User: How can an antibody grip a surface that mixes oily helical side chains with charged ones, many of them acidic? The target is the Arf guanine nucleotide exchange factor SYT1 from Saccharomyces cerevisiae.

Target sequence: SRRSSSIVNALSSFVNLRSSSLSSSRQQHLQQQQQLQQKLDVSLEDLPPVPAPEFSDSCKDFLIKLAPYGKFIGIILTEKDDEFKKNCLNYLLTNCFEFKNDPLDIALRKLLMFLELPKETQQIDRLIMAFSFAYYKAQKSYSKKKGIECPWSNADQVYFIAFSLLMLHTDYFNPNNKSKMTKHDFVDLVHNDKYSGGNEIPMAVLTYFYENVTAK

Starting Fv: VH: EVQLVQSGAEVKKPGASVKVSCKASGYKFKGWWIHWVRQAPGQGLEWIGGINPSWGTTKYRQKFQGRVTMTADTSTSTVYMELSSLRSEDTAVYYCARETKPTINGTSPYGMDVWGQGTLVTVSS VL: DVQVTQSPSSLSASVGDRVTITCRSSQSLLHVWGYTYLSWYLHKPGKAPQLLIYEVSNRFSGVPDRFSGSGSGTDFTLTISSLQPEDFATYYCMQSRQLPYTFGQGTKVEIK

Backbone model:
């Protein structure tokens, strides 16, 4: 858990770059709640006990109950390997975020602007897996509507690249790291992957991601 | 060629500690979890724990919690497993193994594709 | 923890025989995105374990066609269609759905 906290601290600066595509009214409402909680420097432990889902709750019903928890909703929905909470997280990411027009790096920054990263590695993974599924579905649907081929093969590929971007960010901006990951190192990391389709990502796309992630 | 090369055999007395190294080559070290698995004489394979070298995140099987420490040195692409308060039942061959693909939580459906050659640790009085 | 049980614990067979090893998990290994988190390993004394099959049925690079995996959910099978002299070893299934990783107890395949 201490090492999970270190990861959370390293990744928190990833959200410094804001996306201009945050125009959804649902995202705007969530953003206002989270900004208020950030201003007050409130931790999850300072808030009332999180309500348990009721048997009759839909995902939407439960998310309404979680609205007062703001930026902590991601932490709450990933606390356990819970099928209902997983469905609620998918509902949130599909219906309250707009990813269709975003390159992956921008979409990931949007996610982390609104949701505080969990401290525990398994919760972080559940969040990024859910994000990757929602992002892939949005991209696939958008590509179909536009009559073009989806640039992503599946959600596992999206997950791998999202994780690679997070690794690059934490490596590059760690002040204690004297040997930072170069563009060549990042390309090798991605292109050596034979199982999630990282080797299928064009050099130009990876160059774009490297430059955007390592820029201040 | 991807390789994991481990340090040599160790003979220890009960109560001592052992530190086994696992040096990686042929791939980008940061990003792949390294797991440690042991096999005691006449026994099957038993997972001990794992580490993500990029972030230093560790996970340990509960029975080893408090006795095992895993660390990584990214400058030498080497992972270390230290097991303390050794007992005779800790006599085993210890393997490091790489998760087949990078993941945040250290699990994947692809198993562990590259294994070290093993390090025999003998604990005897 | 997820428990994984193999059967049989050992078997004797001749070169050319078809060998079947079963693996049962205490819970479903089906997880995110439709993947099933089961793999098979070969282990010879004095050697490191070798990955044979990942995600139930995919042969790892360099693994001969005589090795195949099948199954779903909680029940899985490793089949060696025509046993060769180099196949005498102990075989393990492993679940990777969650940490701690857990192995079956192993199946020792011996020459009859």
């Amino acid at each position: 858990s201490r090492r999970s906290s270190s990861i959370v601290n390293a990744l928190s600066s990833f959200v410094n770059l804001r996306s201009s595509s945050l125009s959804s009214s649902r995202q705007q409402h969530l953003q206002q709640q989270q900004q208020l909680q950030q201003k007050l420097d409130v931790s999850l432990e300072d808030l009332p006990p999180v309500p348990a889902p009721e048997f009759s709750d839909s995902c939407k019903d439960f998310l309404i109950k979680l609205a007062p928890y703001g930026k902590f909703i991601g932490i709450i929905l990933t606390e356990k390997d819970d099928e209902f909470k997983k469905n609620c997280l998918n509902y949130l990411l599909t219906n309250c975020f707009e990813f269709k027009n975003d390159p992956l790096d921008i979409a990931l920054r949007k996610l982390l602007m609104f949701l505080e990263l969990p401290k525990e590695t398994q919760q972080i993974d559940r969040l990024i897996m859910a994000f990757s599924f929602a992002y892939y579905k949005a991209q696939k649907s958008y590509s179909k509507k536009k009559g073009i081929e989806c640039p992503w093969s599946n959600a596992d590929q999206v997950y791998f690249i999202a994780f690679s971007l997070l690794m690059l960010h934490t490596d590059y901006f760690n002040p204690n790291n004297k040997s930072k990951m170069t563009k060549h190192d990042f390309v090798d990391l991605v292109h050596n992957d034979k199982y999630s389709g990282g080797n299928e990502i064009p050099m130009a796309v990876l160059t774009y991601f490297y430059e955007n992630v390592t820029a201040k | 060629e991807v390789q994991l090369v481990q340090s040599g055999a160790e003979v220890k007395k009960p109560g001592a500690s052992v530190k086994v190294s696992c040096k990686a080559s042929g791939y980008k070290f940061k990003g792949w979890w390294i797991h440690w698995v042991r096999q005691a004489p006449g026994q099957g394979l038993e997972w001990i724990g794992g580490i993500n070298p990029s972030w230093g995140t560790t996970k340990y099987r509960q029975k080893f919690q408090g006795r095992v420490t895993m660390t990584a040195d990214t400058s030498t692409s080497t992972v270390y497993m230290e097991l303390s308060s050794l007992r005779s039942e800790d006599t085993a061959v210890y393997y490091c193994a790489r998760e087949t693909k990078p993941t945040i939580n250290g699990t994947s459906p692809y198993g562990m594709d590259v294994w070290g050659q093993g390090t025999l640790v003998t604990v005897s009085s | 923890d997820v428990q994984v049980t193999q059967s049989p614990s050992s078997l004797s067979a001749s070169v050319g025989d078809r060998v079947t090893i079963t693996c049962r998990s205490s819970q479903s290994l089906l997880h995110v995105w439709g993947y099933t988190y089961l793999s098979w390993y070969l282990h010879k004394p004095g050697k490191a374990p070798q990955l044979l099959i990942y995600e139930v049925s995919n042969r790892f690079s360099g693994v001969p066609d005589r090795f195949s995996g099948s199954g779903s959910g909680t029940d899985f099978t490793l089949t060696i269609s025509s046993l060769q002299p180099e196949d005498f070893a102990t075989y393990y299934c492993m679940q990777s759905r969650q940490l701690p990783y857990t192995f079956g107890q192993g199946t020792k395949v011996e020459i009859k």

Advisor: It has to cover the nonpolar patches while giving partners to the polar groups it shields from water. Every structure here, and every gain, loss or tie, is a computational estimate rather than a measurement. Numbering is sequential along each chain.

User: The first round is heavy W32Y + light V32Y. Heavy W32 rests against target L189, and light V32 against target M129. How well does the variant bind?

Advisor: Probably better than before, so it becomes the baseline. Heavy Y32 only grazes L189, while light Y32 keeps M129 and reaches target K86. That wider coverage may help, but neither substitution is tested alone.

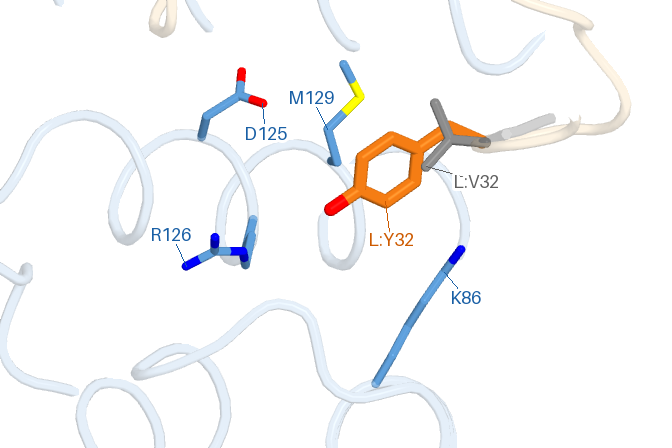
Light V32Y near target K86 and M129, with the old side chain gray, the new one orange and target residues blue. These views use one predicted model apiece and draw its polar contacts as dashes; the discussion ignores those that don't recur across predictions.

User: Does light Y32W, replacing that tyrosine against target K86 and M129, enhance binding?

Advisor: No, predicted binding is diminished. Tryptophan keeps K86 but trades M129 for target A130 and F133. The larger ring may fit less comfortably here, and the tyrosine stays.

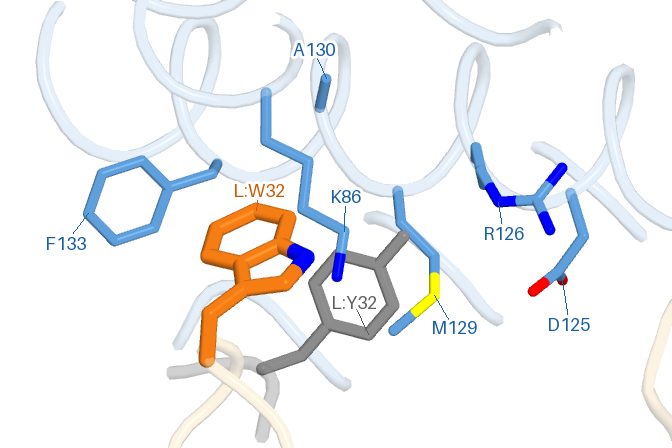
Light Y32W with target K86, M129, A130 and F133.

User: What does heavy Y32W + light Y32K do? The heavy tyrosine skims target L189, and the light one covers target K86 and M129.

Advisor: It greatly weakens predicted binding, leaving no reliable pose. Lysine could be repelled by target K86, but there are no dependable contacts to confirm that.

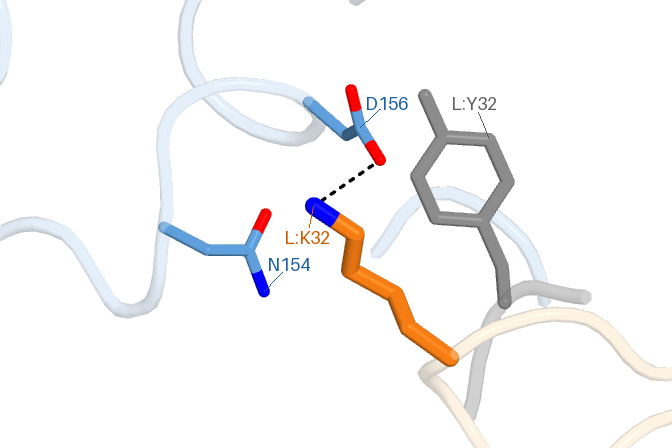
Light Y32K with target N154 and D156, the old binder overlaid on the new pose.

User: Heavy K101, in CDR-H3, forms a salt bridge with target D156 and a hydrogen bond with S196. Does K101N help or hurt?

Advisor: It hurts in the prediction. Asparagine hydrogen-bonds to target D193 and S196 and touches Y195, but these neutral contacts apparently cannot replace the charge pair.

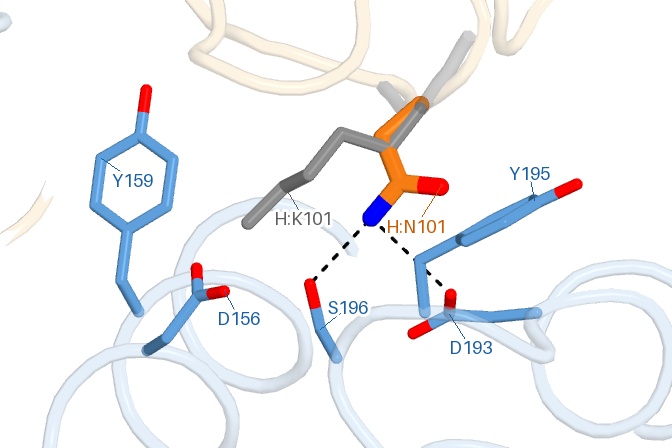
Heavy K101N with target D156, D193, Y195 and S196.

User: Heavy N105 nestles against target Q122 and D125, hydrogen-bonding to both. True or false: N105Y changes binding very little.

Advisor: False; computed binding deteriorates sharply, and the complex has no trustworthy arrangement. This part of CDR-H3 may lack room for a ring.

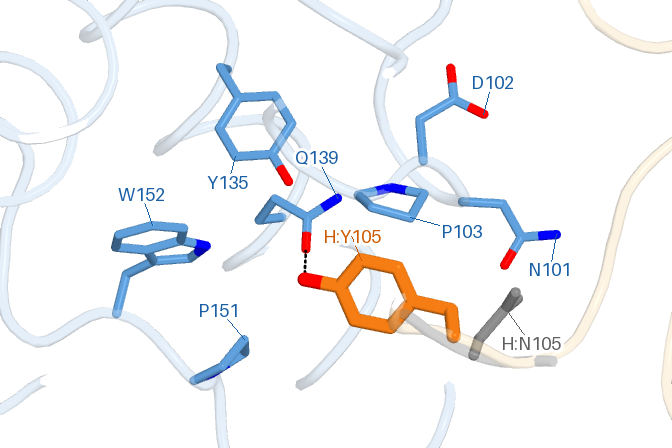
Heavy N105Y with target D102, Y135 and W152, the old binder overlaid on the new pose.

User: Does heavy Y32W + heavy Y110F gain or lose affinity? Y32 brushes target L189, while Y110 hydrogen-bonds to target D156 and lies against Y195.

Advisor: It is expected to lose a great deal, with no convincing pose. Phenylalanine lacks the hydroxyl that serves D156, a plausible cost, though the two substitutions cannot be separated.

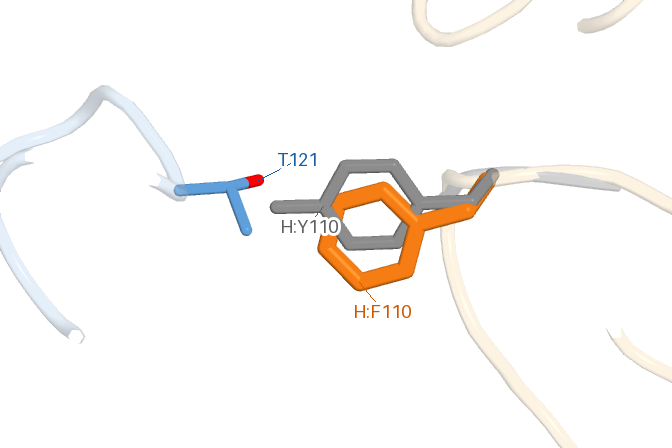
Heavy Y110F with target T121, the old binder overlaid on the new pose.

User: The baseline still has heavy K101 paired with target D156 and S196. How well does it bind after K101R?

Advisor: Probably better, and this is the new baseline. Arginine keeps the salt bridge and hydrogen bond while also lying against target Y159 and F160. Its flat, charged end seems suited to an acid flanked by aromatic rings.

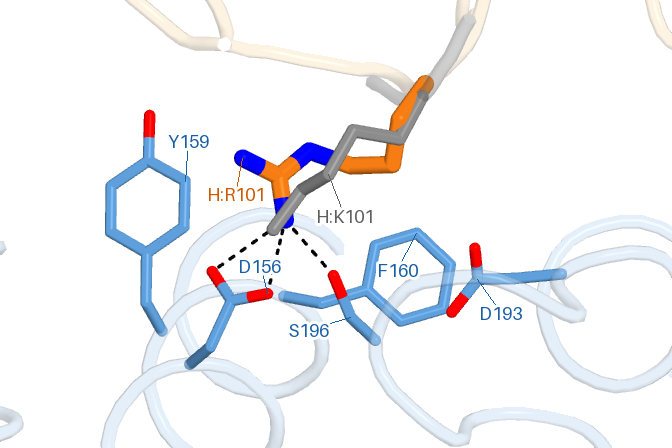
Heavy K101R with target D156, Y159, F160 and S196.

User: Heavy R101H + light W33Y + light F60M replaces that arginine and two aromatics. W33 contacts target M129, S132, F133, A155, D156 and Y159, and F60 just reaches target Y195. Is binding enhanced?

Advisor: No, it is predicted to be much diminished. Heavy H101 hydrogen-bonds to target D193 and S196 but has no salt bridge. Light Y33 gives up S132 and bonds to the M129 backbone, and light M60 remains peripheral. The lost charge is a likely contributor, as with K101N.

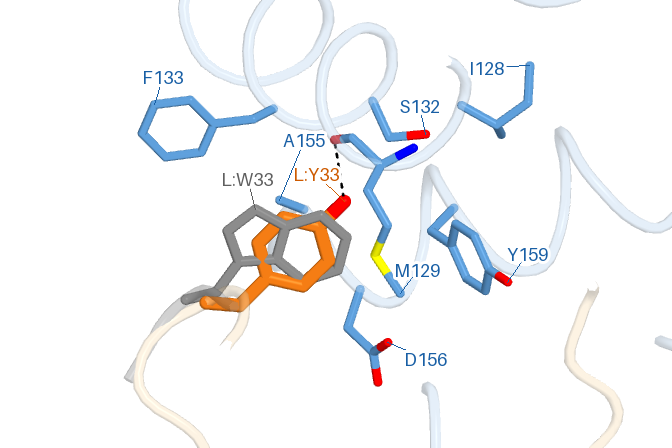
Light W33Y with target M129, S132, F133 and Y159.

User: What does heavy K30F + W55F + R101N do? K30 pairs with target D171 and hydrogen-bonds to N177 and the S179 backbone. W55 touches target I7, F163 and L166 and bonds to T170, and R101 holds target D156.

Advisor: It weakens modelled binding severely. Heavy F30 lies against target M167, D171, M181 and L189, F55 touches T170 without a hydrogen bond, and N101 bonds to target D193 and S196. Both salt bridges go, as does one between heavy K59 and target E120, so the damage may be cumulative.

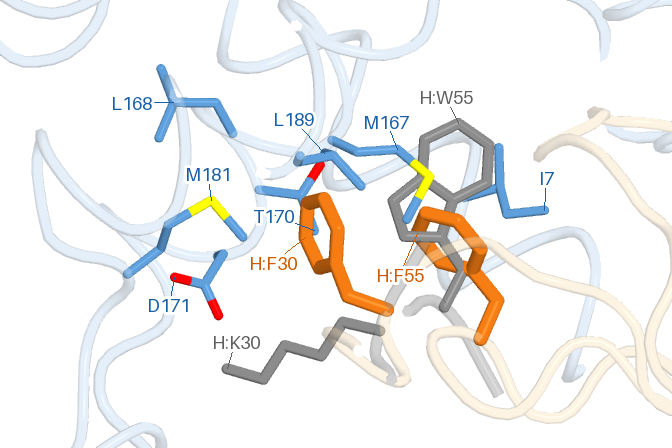
Heavy W55F and K30F with target I7, M167, T170 and D171.

User: Does heavy N105G + light H31Y + light W33Y help or hurt? N105 bonds to target Q122 and D125, H31 hardly reaches target D81 and K86, and W33 covers the patch around target M129 and Y159.

Advisor: It helps slightly in the prediction, and all three join the baseline. Heavy G105 bonds to Q122 and D125 through its backbone, so a side chain seems dispensable. Light Y31 settles against D81 and M129, and light Y33 again bonds to the M129 backbone. No single substitution can take the credit.

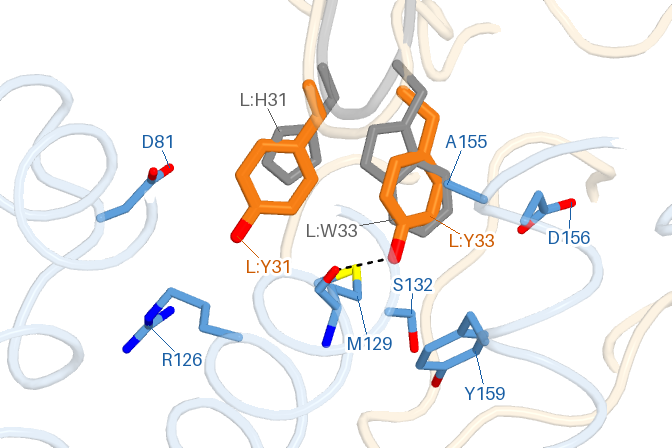
Light W33Y and H31Y with target D81, M129, D156 and Y159.

User: Heavy K30 still engages target D171, N177 and S179, and light Y33 has that backbone bond. True or false: heavy K30E + light Y33M changes binding very little.

Advisor: True, as computed, and the baseline stays. Heavy E30 puts a like charge near D171, and light M33 touches target M129, A155 and D156 without the bond. New hydrogen bonds from heavy T57 to target S4 and T121 might compensate, but the contacts do not really explain the tie.

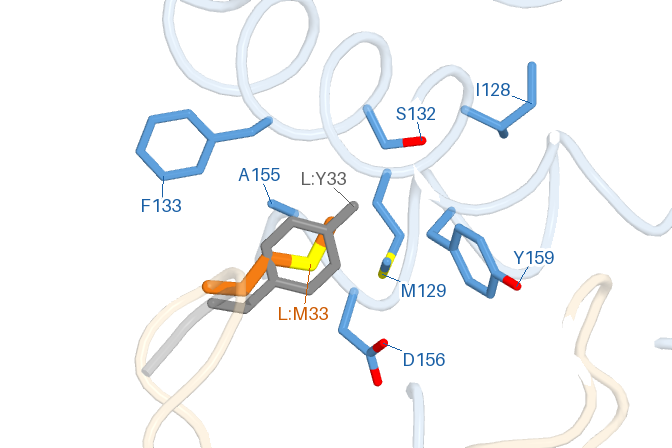
Light Y33M with target M129, A155 and D156.

User: Heavy Y110 bonds to target D156 and the backbone of Y195. Does Y110L lose or gain affinity?

Advisor: It loses predicted affinity. Leucine still touches Y195 but makes neither hydrogen bond, and heavy R101 slips off target Y159 and F160. Nonpolar contact alone appears insufficient.

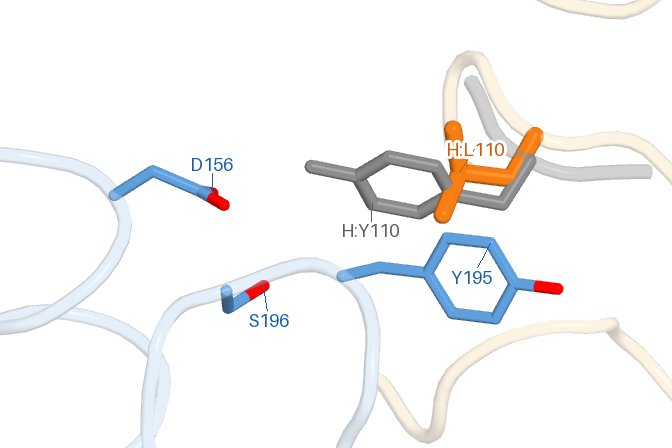
Heavy Y110L with target D156, Y195 and S196.

User: Heavy W55F + Y110M replaces the same tyrosine, plus the tryptophan that touches target I7, F163 and M167 and bonds to T170. How well does it bind?

Advisor: Probably less well than the baseline. F55 keeps those neighbours and M110 touches target Y195, but the hydrogen bonds at both positions disappear, which may account for the decline.

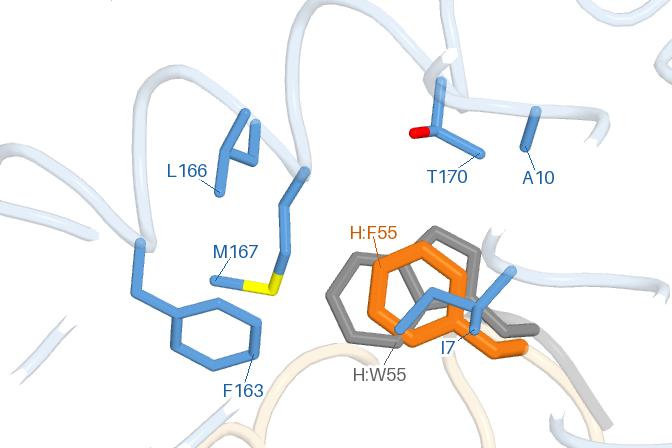
Heavy W55F with target I7, F163, M167 and T170.

User: Is binding enhanced by heavy Y32E + heavy G105N + light Y31H? Heavy Y32 now hydrogen-bonds to target N192, G105 to target Q122 and D125, and light Y31 covers target D81 and M129.

Advisor: No, expected binding falls steeply, and no credible pose emerges. Heavy N105 and light H31 both occur in earlier baselines, so suspicion falls on placing glutamate near an acidic stretch of the target, though this round does not isolate it.

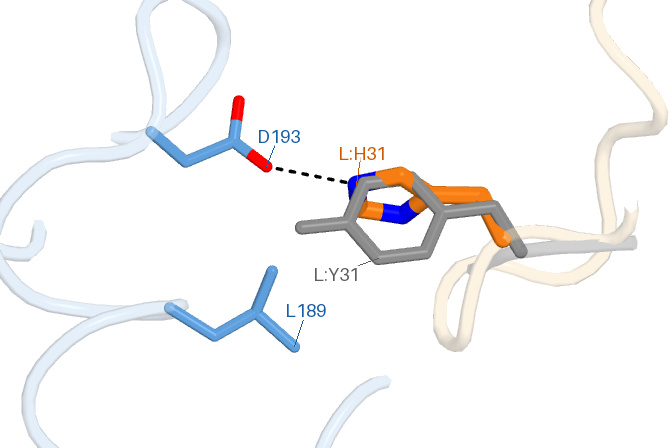
Light Y31H with target L189 and D193, the old binder overlaid on the new pose.

User: Which design ranks highest, and what does this target want?

Advisor: The round ten design, predicted to bind far better than the start, with a confidently modelled interface. It carries heavy W32Y + K101R + N105G and light H31Y + V32Y + W33Y.

Its sequence: VH: EVQLVQSGAEVKKPGASVKVSCKASGYKFKGYWIHWVRQAPGQGLEWIGGINPSWGTTKYRQKFQGRVTMTADTSTSTVYMELSSLRSEDTAVYYCARETRPTIGGTSPYGMDVWGQGTLVTVSS VL: DVQVTQSPSSLSASVGDRVTITCRSSQSLLYYYGYTYLSWYLHKPGKAPQLLIYEVSNRFSGVPDRFSGSGSGTDFTLTISSLQPEDFATYYCMQSRQLPYTFGQGTKVEIK

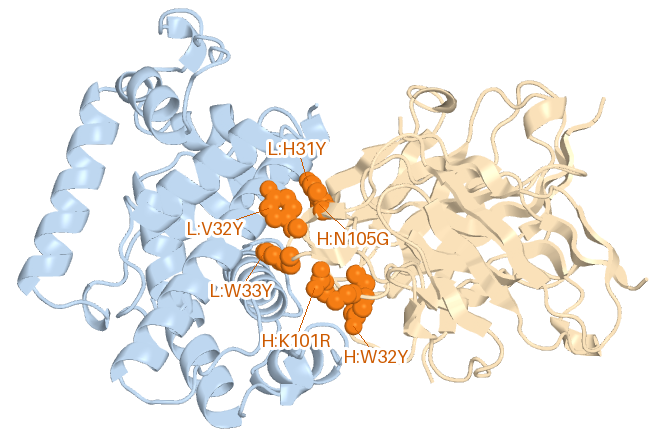
The whole final complex, with the target pale blue, the binder pale orange and side chains that differ from the start as orange spheres.

The predictions favor serving target D156 with both arginine at heavy 101 and the tyrosine hydroxyl at heavy 110. Heavy W55, P102 and I104 cover the oily surface around target F163, though the last two are never varied. Heavy 105 suits a small residue, and tyrosines at light 31, 32 and 33 surround target M129. Heavy 32 is tyrosine in every improved design, while heavy 30 and light 33 appear more forgiving.

They disfavor losing the positive charge at heavy 101 or the hydroxyl at heavy 110, a bulky ring at heavy 105, and tryptophan at light 32. Less certainly, they also disfavor lysine at light 32, glutamate at heavy 32 and phenylalanine at heavy 55.